# Design review: a nanobody against ImmR

The starting design was a 121-residue nanobody directed at ImmR, an HTH-type transcriptional regulator from Clostridia.

Target sequence: MAFAERLTRLRERKGLTQEDLAKKLNISRSALSLWEIGKREPNFETTTKIADFFGVSVDYLLGRTDDPRSLKEKVFDPTYEPTEVDLEELLQIANIRFMGEKLAKQDKDKLLQIAKILWEERRKIKQEEGD

Starting nanobody, numbered sequentially along the chain: EVQLVESGGGLVQPGGSLRLSCAASGRTISTFEMGWFRQAPGKGRELVASINPGGSHTYYPDSVEGRFTISRDNAKRMVYLQMNSLRAEDTAVYYCAADDLGNPRKGEYYWGQGTQVTVSS

All structures, and all judgments of whether binding rose, fell or held, were computed rather than measured.

The nanobody sat across helices and loops of the target. Binder Glu33 in CDR1 formed a salt bridge with target Lys14, which also met binder Leu47, Ser50 and Tyr59. CDR2 lay against target Asp52 to Gly55 and reached target Pro68, Arg69 and Glu73. In CDR3, Asp99 paired with target Arg9 and Arg13, while Leu101 rested among target Leu10, Tyr60 and Pro68. Each variant was made from the best design at that point, called the parent sequence.

## The target's basic helix and Glu73

The first variant changed binder glutamate 33 to proline and tyrosine 109 to histidine. Glu33 had paired with target Lys14, and Tyr109 had lain against target Arg13. The variant showed greatly reduced predicted binding. It could not be placed reliably on the target. Losing the salt bridge was a plausible cause, although the two changes were not separated.

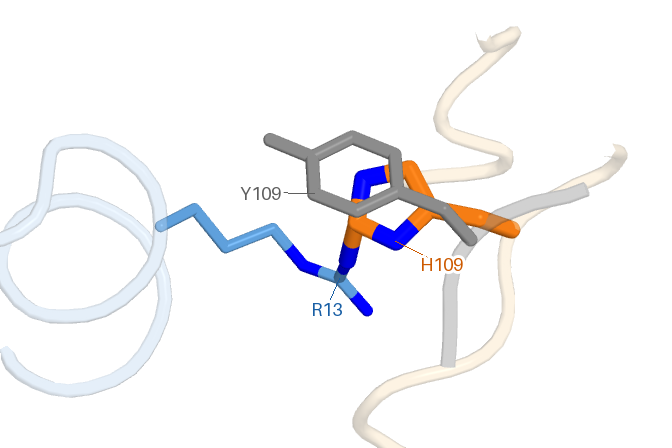
Binder tyrosine 109 to histidine beside target Arg13, with the old side chain gray, the new one orange and target residues blue. Here and below, any dashes link polar atoms that lie close in one sampled model; the text counts only contacts that most of the models share.

Binder glycine 54, which only grazed target Glu73, was changed to asparagine. Following this change, predicted binding was sharply reduced. Asn54 lay against Glu73 and hydrogen-bonded to it, but binder Ser56 lost its own bond to that residue. The exchange may have been a poor one, or the loop may have needed glycine's backbone freedom.

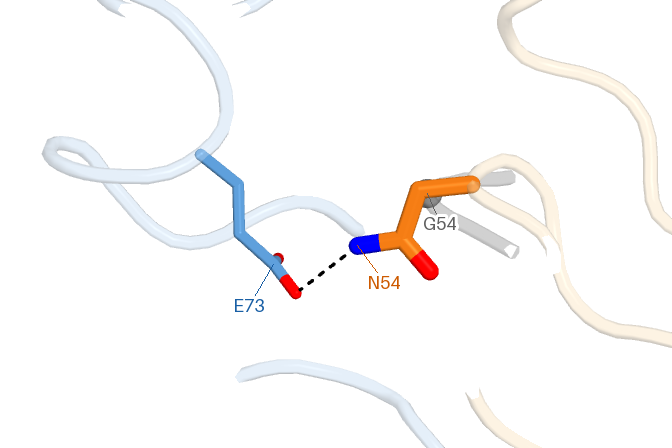
Binder glycine 54 to asparagine, with target Glu73.

Binder tyrosine 59 to threonine was combined with leucine 101 to phenylalanine. Tyr59 had covered target Lys14 and Phe53, while Leu101 had nestled against target Leu10, Tyr60 and Pro68. Under these changes, the interface was predicted to become much weaker. No dependable pose emerged. Threonine may have been too small to replace a ring, or phenylalanine too bulky for leucine's site.

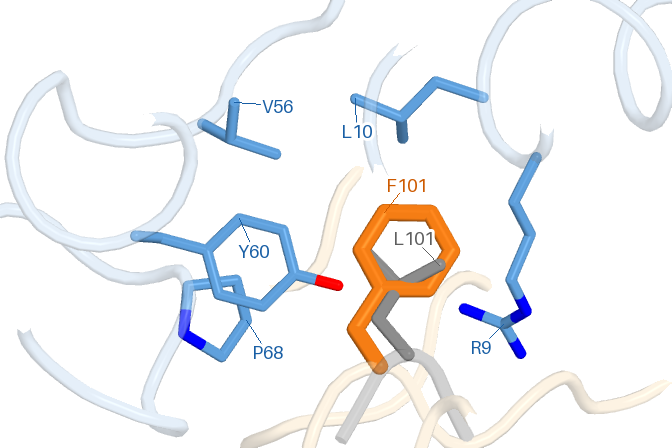
Binder leucine 101 to phenylalanine among target Arg9, Leu10, Val56, Tyr60 and Pro68.

Binder tyrosine 109, the neighbor of target Arg13, was next changed to leucine. With this change included, the binder was expected to outbind the parent sequence. Leu109 still rested on Arg13, so the contacts did not explain the gain, though a smaller aliphatic group may have fitted the arginine's stem more easily. Leu109 was carried forward.

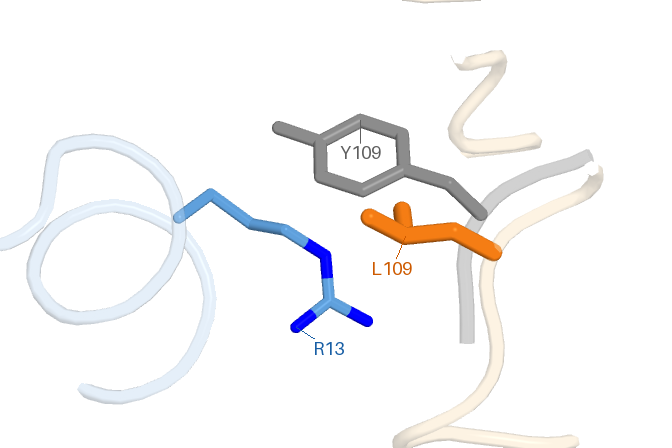
Binder tyrosine 109 to leucine, with target Arg13.

## The target loops around Gly55 and Arg69

Binder asparagine 52 was changed to lysine. The asparagine had sat against target Gly55, hydrogen-bonding to its backbone and to target Glu73. Relative to the parent sequence, the variant was predicted to bind far worse. Its placement was uncertain. A long cation probably could not reproduce the short amide's close bonds, even with an acid nearby.

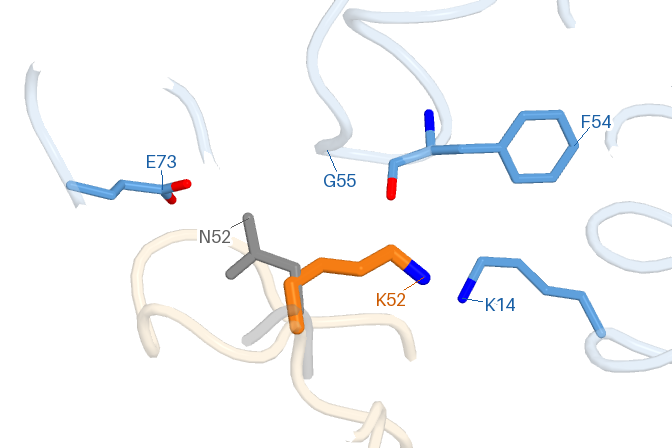
Binder asparagine 52 to lysine, with target Lys14, Phe54, Gly55 and Glu73.

Binder threonine 31, which leaned on target Pro68, was changed to isoleucine. The modelled interaction was essentially unaffected. Ile31 touched target Arg69 instead, apparently trading one modest contact for another, and the parent sequence kept threonine.

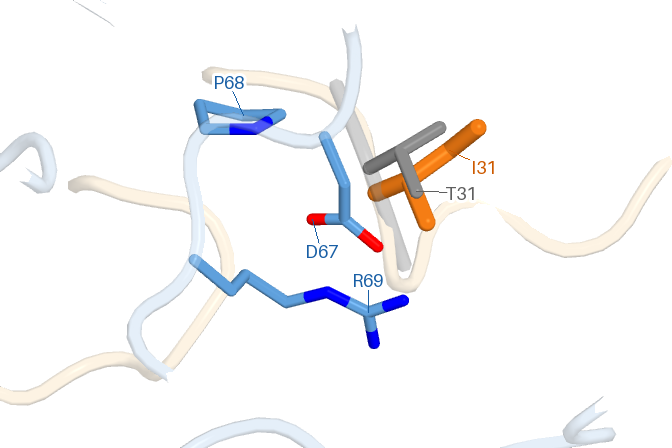
Binder threonine 31 to isoleucine, with target Asp67, Pro68 and Arg69.

Binder serine 30 to aspartate came with leucine 109 to aspartate. Ser30 had skimmed target Arg69, Asp77 and Thr79, and Leu109 had rested on target Arg13. This variant showed much lower predicted binding. Both acids formed salt bridges, Asp30 with Arg69 and Asp109 with Arg13, but Asp30 also approached the negative Asp77. Repulsion, lost nonpolar contact or the cost of stripping water from the acids could have outweighed the new pairs.

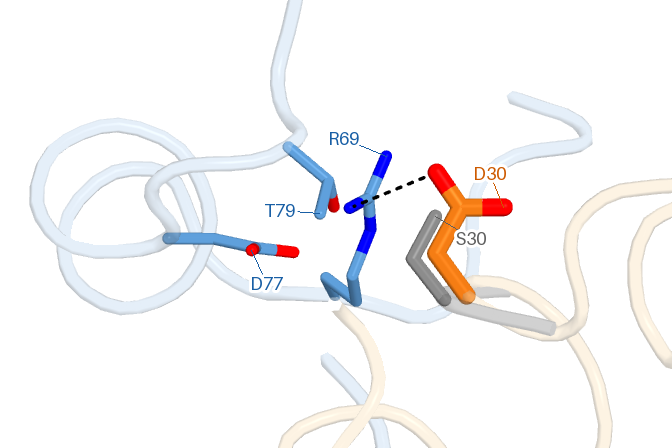
Binder serine 30 to aspartate, with target Arg69, Asp77 and Thr79.

## The helix face from target Arg9 to Lys14

Binder asparagine 103 to arginine was paired with glycine 107 to serine. Asn103 had made a backbone hydrogen bond to target Arg9, and Gly107 only brushed target Arg13 in this parent sequence. Following these changes, predicted binding was enhanced. Arg103 kept the backbone bond, and Ser107 made no lasting contact. The gains lay elsewhere: binder Leu101 and Arg105 settled against Arg9, and Arg105 formed a salt bridge with target Glu12. This suggested an indirect effect on the shape of CDR3. Both changes were kept.

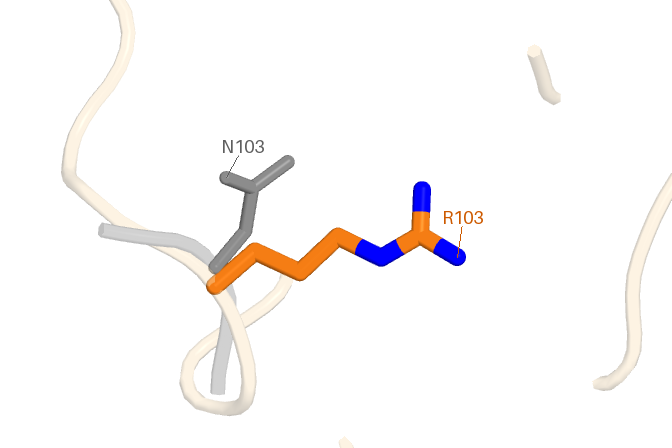
Binder asparagine 103 to arginine, with no target residue near enough to draw.

The next variant changed binder arginine 103 to proline and leucine 109 back to tyrosine. These positions had supplied the backbone bond to target Arg9 and the contact with target Arg13. With both changes, the computed interface became far weaker. Pro103 touched target Asp66 but did not bond to Arg9, while Tyr109 still met Arg13. Binder Leu101 left Arg9, and binder Arg105 lost its bridge to target Glu12 and sat near Arg9's positive charge. Proline may have distorted the loop, adding to the cost of restoring tyrosine.

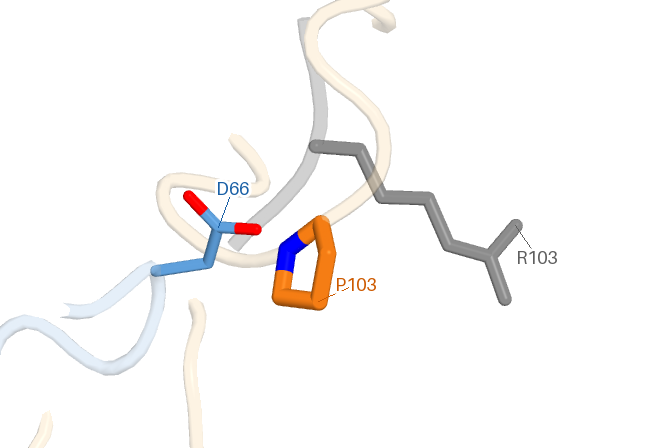
Binder arginine 103 to proline, with target Asp66.

Binder glutamate 33, the salt-bridge partner of target Lys14, was changed to leucine on its own. With leucine there, the binder was expected to fall far short of the parent sequence. Leu33 scarcely reached target Arg13, and the nanobody shifted. Binder Asn52, Tyr59 and Arg105 lost contacts with target Glu73, Phe53 and Arg9, respectively. The charge pair therefore seemed to anchor the whole pose, consistent with the earlier variant carrying Pro33.

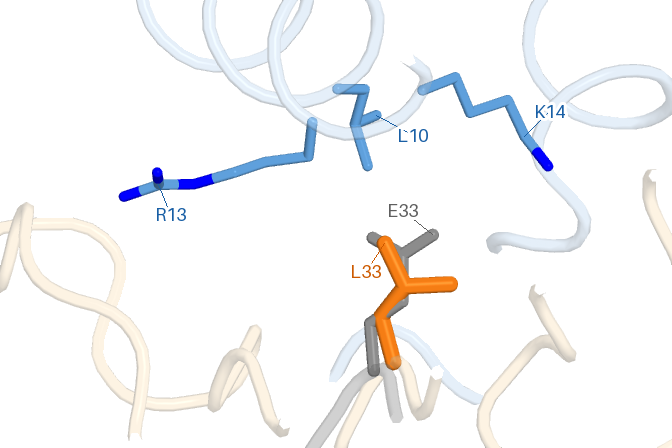
Binder glutamate 33 to leucine, with target Leu10, Arg13 and Lys14.

## The CDR2 and CDR3 surfaces

Binder proline 53 to glutamate was tested with arginine 105 to leucine. Pro53 had lain against target Pro68 and Arg69. Arg105 had touched target Arg9 and paired with target Glu12, though near the like charge of target Arg13. Compared with the parent sequence, the variant was predicted to bind much worse. No trustworthy pose was found. Losing either proline's rigid fit or arginine's salt bridge might have been responsible.

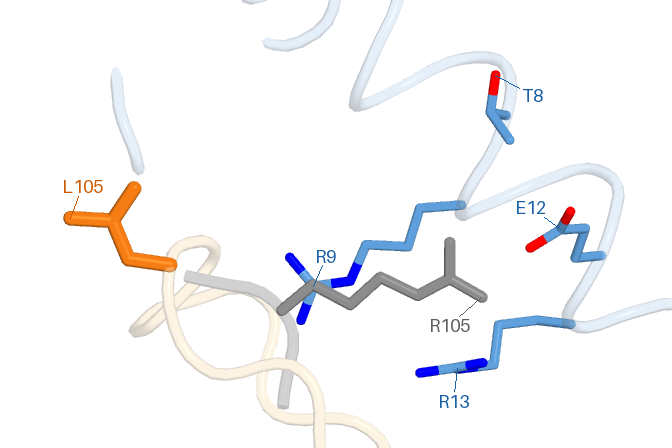
Binder arginine 105 to leucine, laid onto the parent sequence's pose, with target Thr8, Arg9, Glu12 and Arg13.

Binder serine 56 to histidine accompanied tyrosine 59 to arginine. Ser56 had hydrogen-bonded to target Glu73, and Tyr59 had covered target Lys14 and Phe53. The predicted interaction suffered heavily. The complex was too uncertain for contacts to be read. Histidine may have crowded serine's site, and arginine would have brought positive charge close to Lys14.

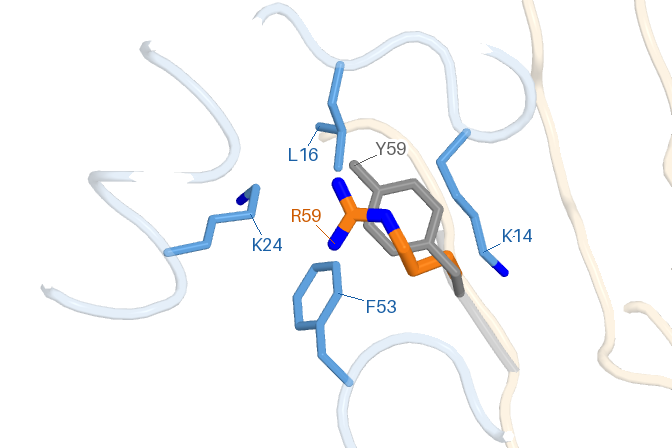
Binder tyrosine 59 to arginine, with target Lys14, Leu16, Lys24 and Phe53.

Binder histidine 57 to threonine was combined with glycine 102 to alanine. His57 had touched target Gly55 and bonded to the backbone of target Asp52, while Gly102 had grazed target Asp66 and Pro68. The variant showed improved predicted binding. Thr57 kept only the Gly55 contact, and Ala102 remained peripheral. Binder Ser30 gained a hydrogen bond to target Arg69 as binder Asn52 lost one to target Glu73. These contacts offered no clear explanation, and neither change could be credited alone. Both entered the parent sequence.

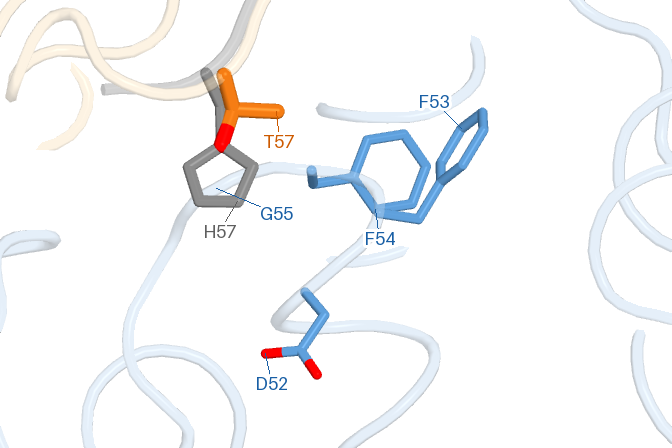
Binder histidine 57 to threonine, with target Asp52, Phe53, Phe54 and Gly55.

Binder arginine 103, whose backbone bonded to target Arg9, was then changed back to asparagine. After this reversal, predicted binding was reduced. The backbone bond survived, but binder Leu101 and Arg105 no longer rested on Arg9, and binder Ser30 lost its bond to target Arg69. Binder Lys106 moved against Arg9, and binder Asn52 regained target Glu73. This single change supported a role for Arg103, probably in positioning its neighbors, and arginine stayed.

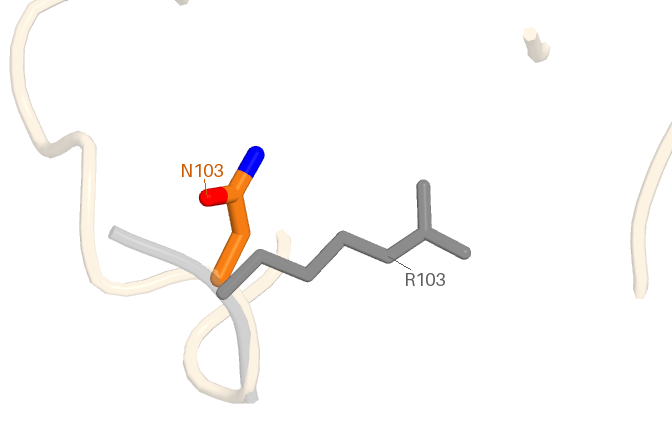
Binder arginine 103 to asparagine, with no target residue within drawing range.

Binder serine 50 to threonine came with glycine 54 to lysine. Ser50 had hydrogen-bonded to target Lys14, and Gly54 had lightly touched target Glu73. Under these changes, the interface was expected to weaken greatly. Thr50 kept its bond, Lys54 formed a salt bridge with Glu73, and CDR3 gained backbone bonds to target Arg9 and Arg13. However, binder Leu101 and Arg105 no longer lay on Arg9, and binder Ser56 lost Glu73, as it had with Asn54. That repetition cast suspicion on position 54 without clearing Thr50.

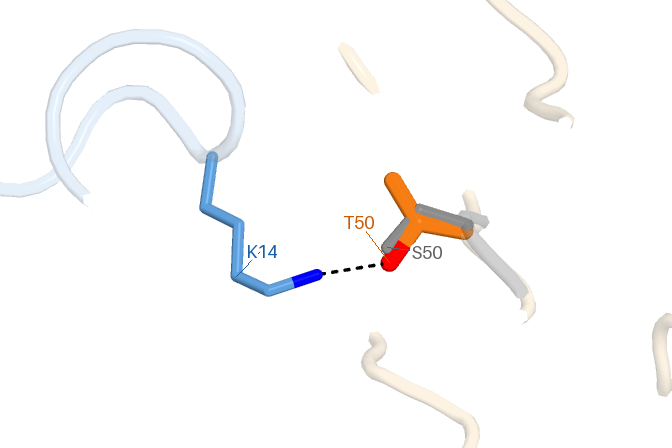
Binder serine 50 to threonine, with target Lys14.

Binder threonine 31 to tyrosine was joined with threonine 57 to leucine. The threonines had rested on target Pro68 and Gly55, respectively. Carrying both changes, the binder was predicted to underperform the parent sequence by a wide margin. Tyr31 spread over target Asp67, Pro68 and Arg69, Leu57 covered target Phe54 and Gly55, and binder Ala102 met target Asp66. Meanwhile, binder Tyr59 lost target Lys24 and Phe53, and binder Ser30 lost its bond to Arg69. The added bulk may have displaced more useful contacts.

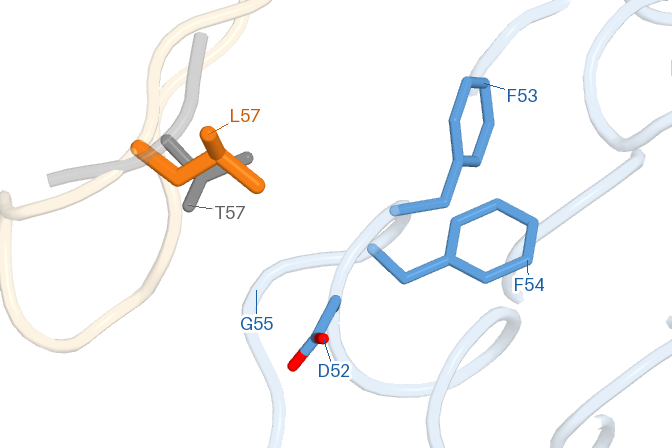
Binder threonine 57 to leucine, with target Asp52, Phe53, Phe54 and Gly55.

## The whole interface

The best design carried tyrosine 109 to leucine, asparagine 103 to arginine, glycine 107 to serine, histidine 57 to threonine and glycine 102 to alanine. Its interface was modelled with confidence, and it was predicted to bind far better than the starting design.

Final sequence: EVQLVESGGGLVQPGGSLRLSCAASGRTISTFEMGWFRQAPGKGRELVASINPGGSTTYYPDSVEGRFTISRDNAKRMVYLQMNSLRAEDTAVYYCAADDLARPRKSELYWGQGTQVTVSS

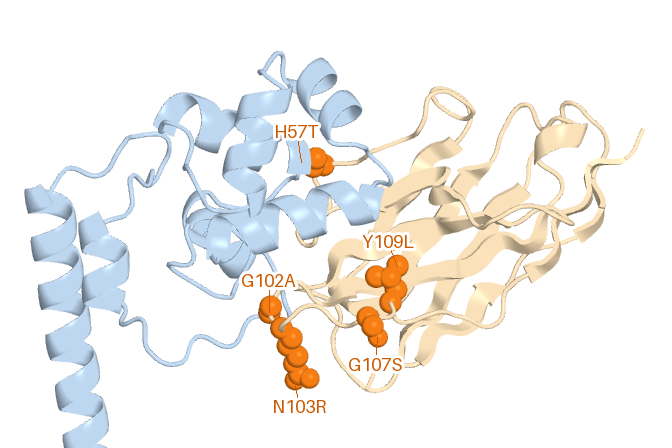
The final complex, with the target pale blue, the binder pale orange and side chains that differ from the start as orange spheres.

The predictions favored a binder that met the target's basic helix with acids: Glu33 for target Lys14, and Asp99, which was never varied, for target Arg9 and Arg13. They preferred leucine to tyrosine at binder position 109, against Arg13, and arginine to asparagine at 103, apparently to keep Leu101 and Arg105 on Arg9. In CDR2 they favored a short amide at 52 and glycine at 54. The best design also retained small hydroxyl groups at 30, 50 and 56, proline at 53, an aromatic ring at 59, leucine at 101 and a cation at 105 for target Glu12, although these were tested only in paired changes.

The predictions disfavored removing the acid at binder position 33, enlarging the compact CDR2 residues and, in a paired change, placing proline at 103. New salt bridges or broader packing brought no predicted benefit in the variants that gave up established contacts to make them.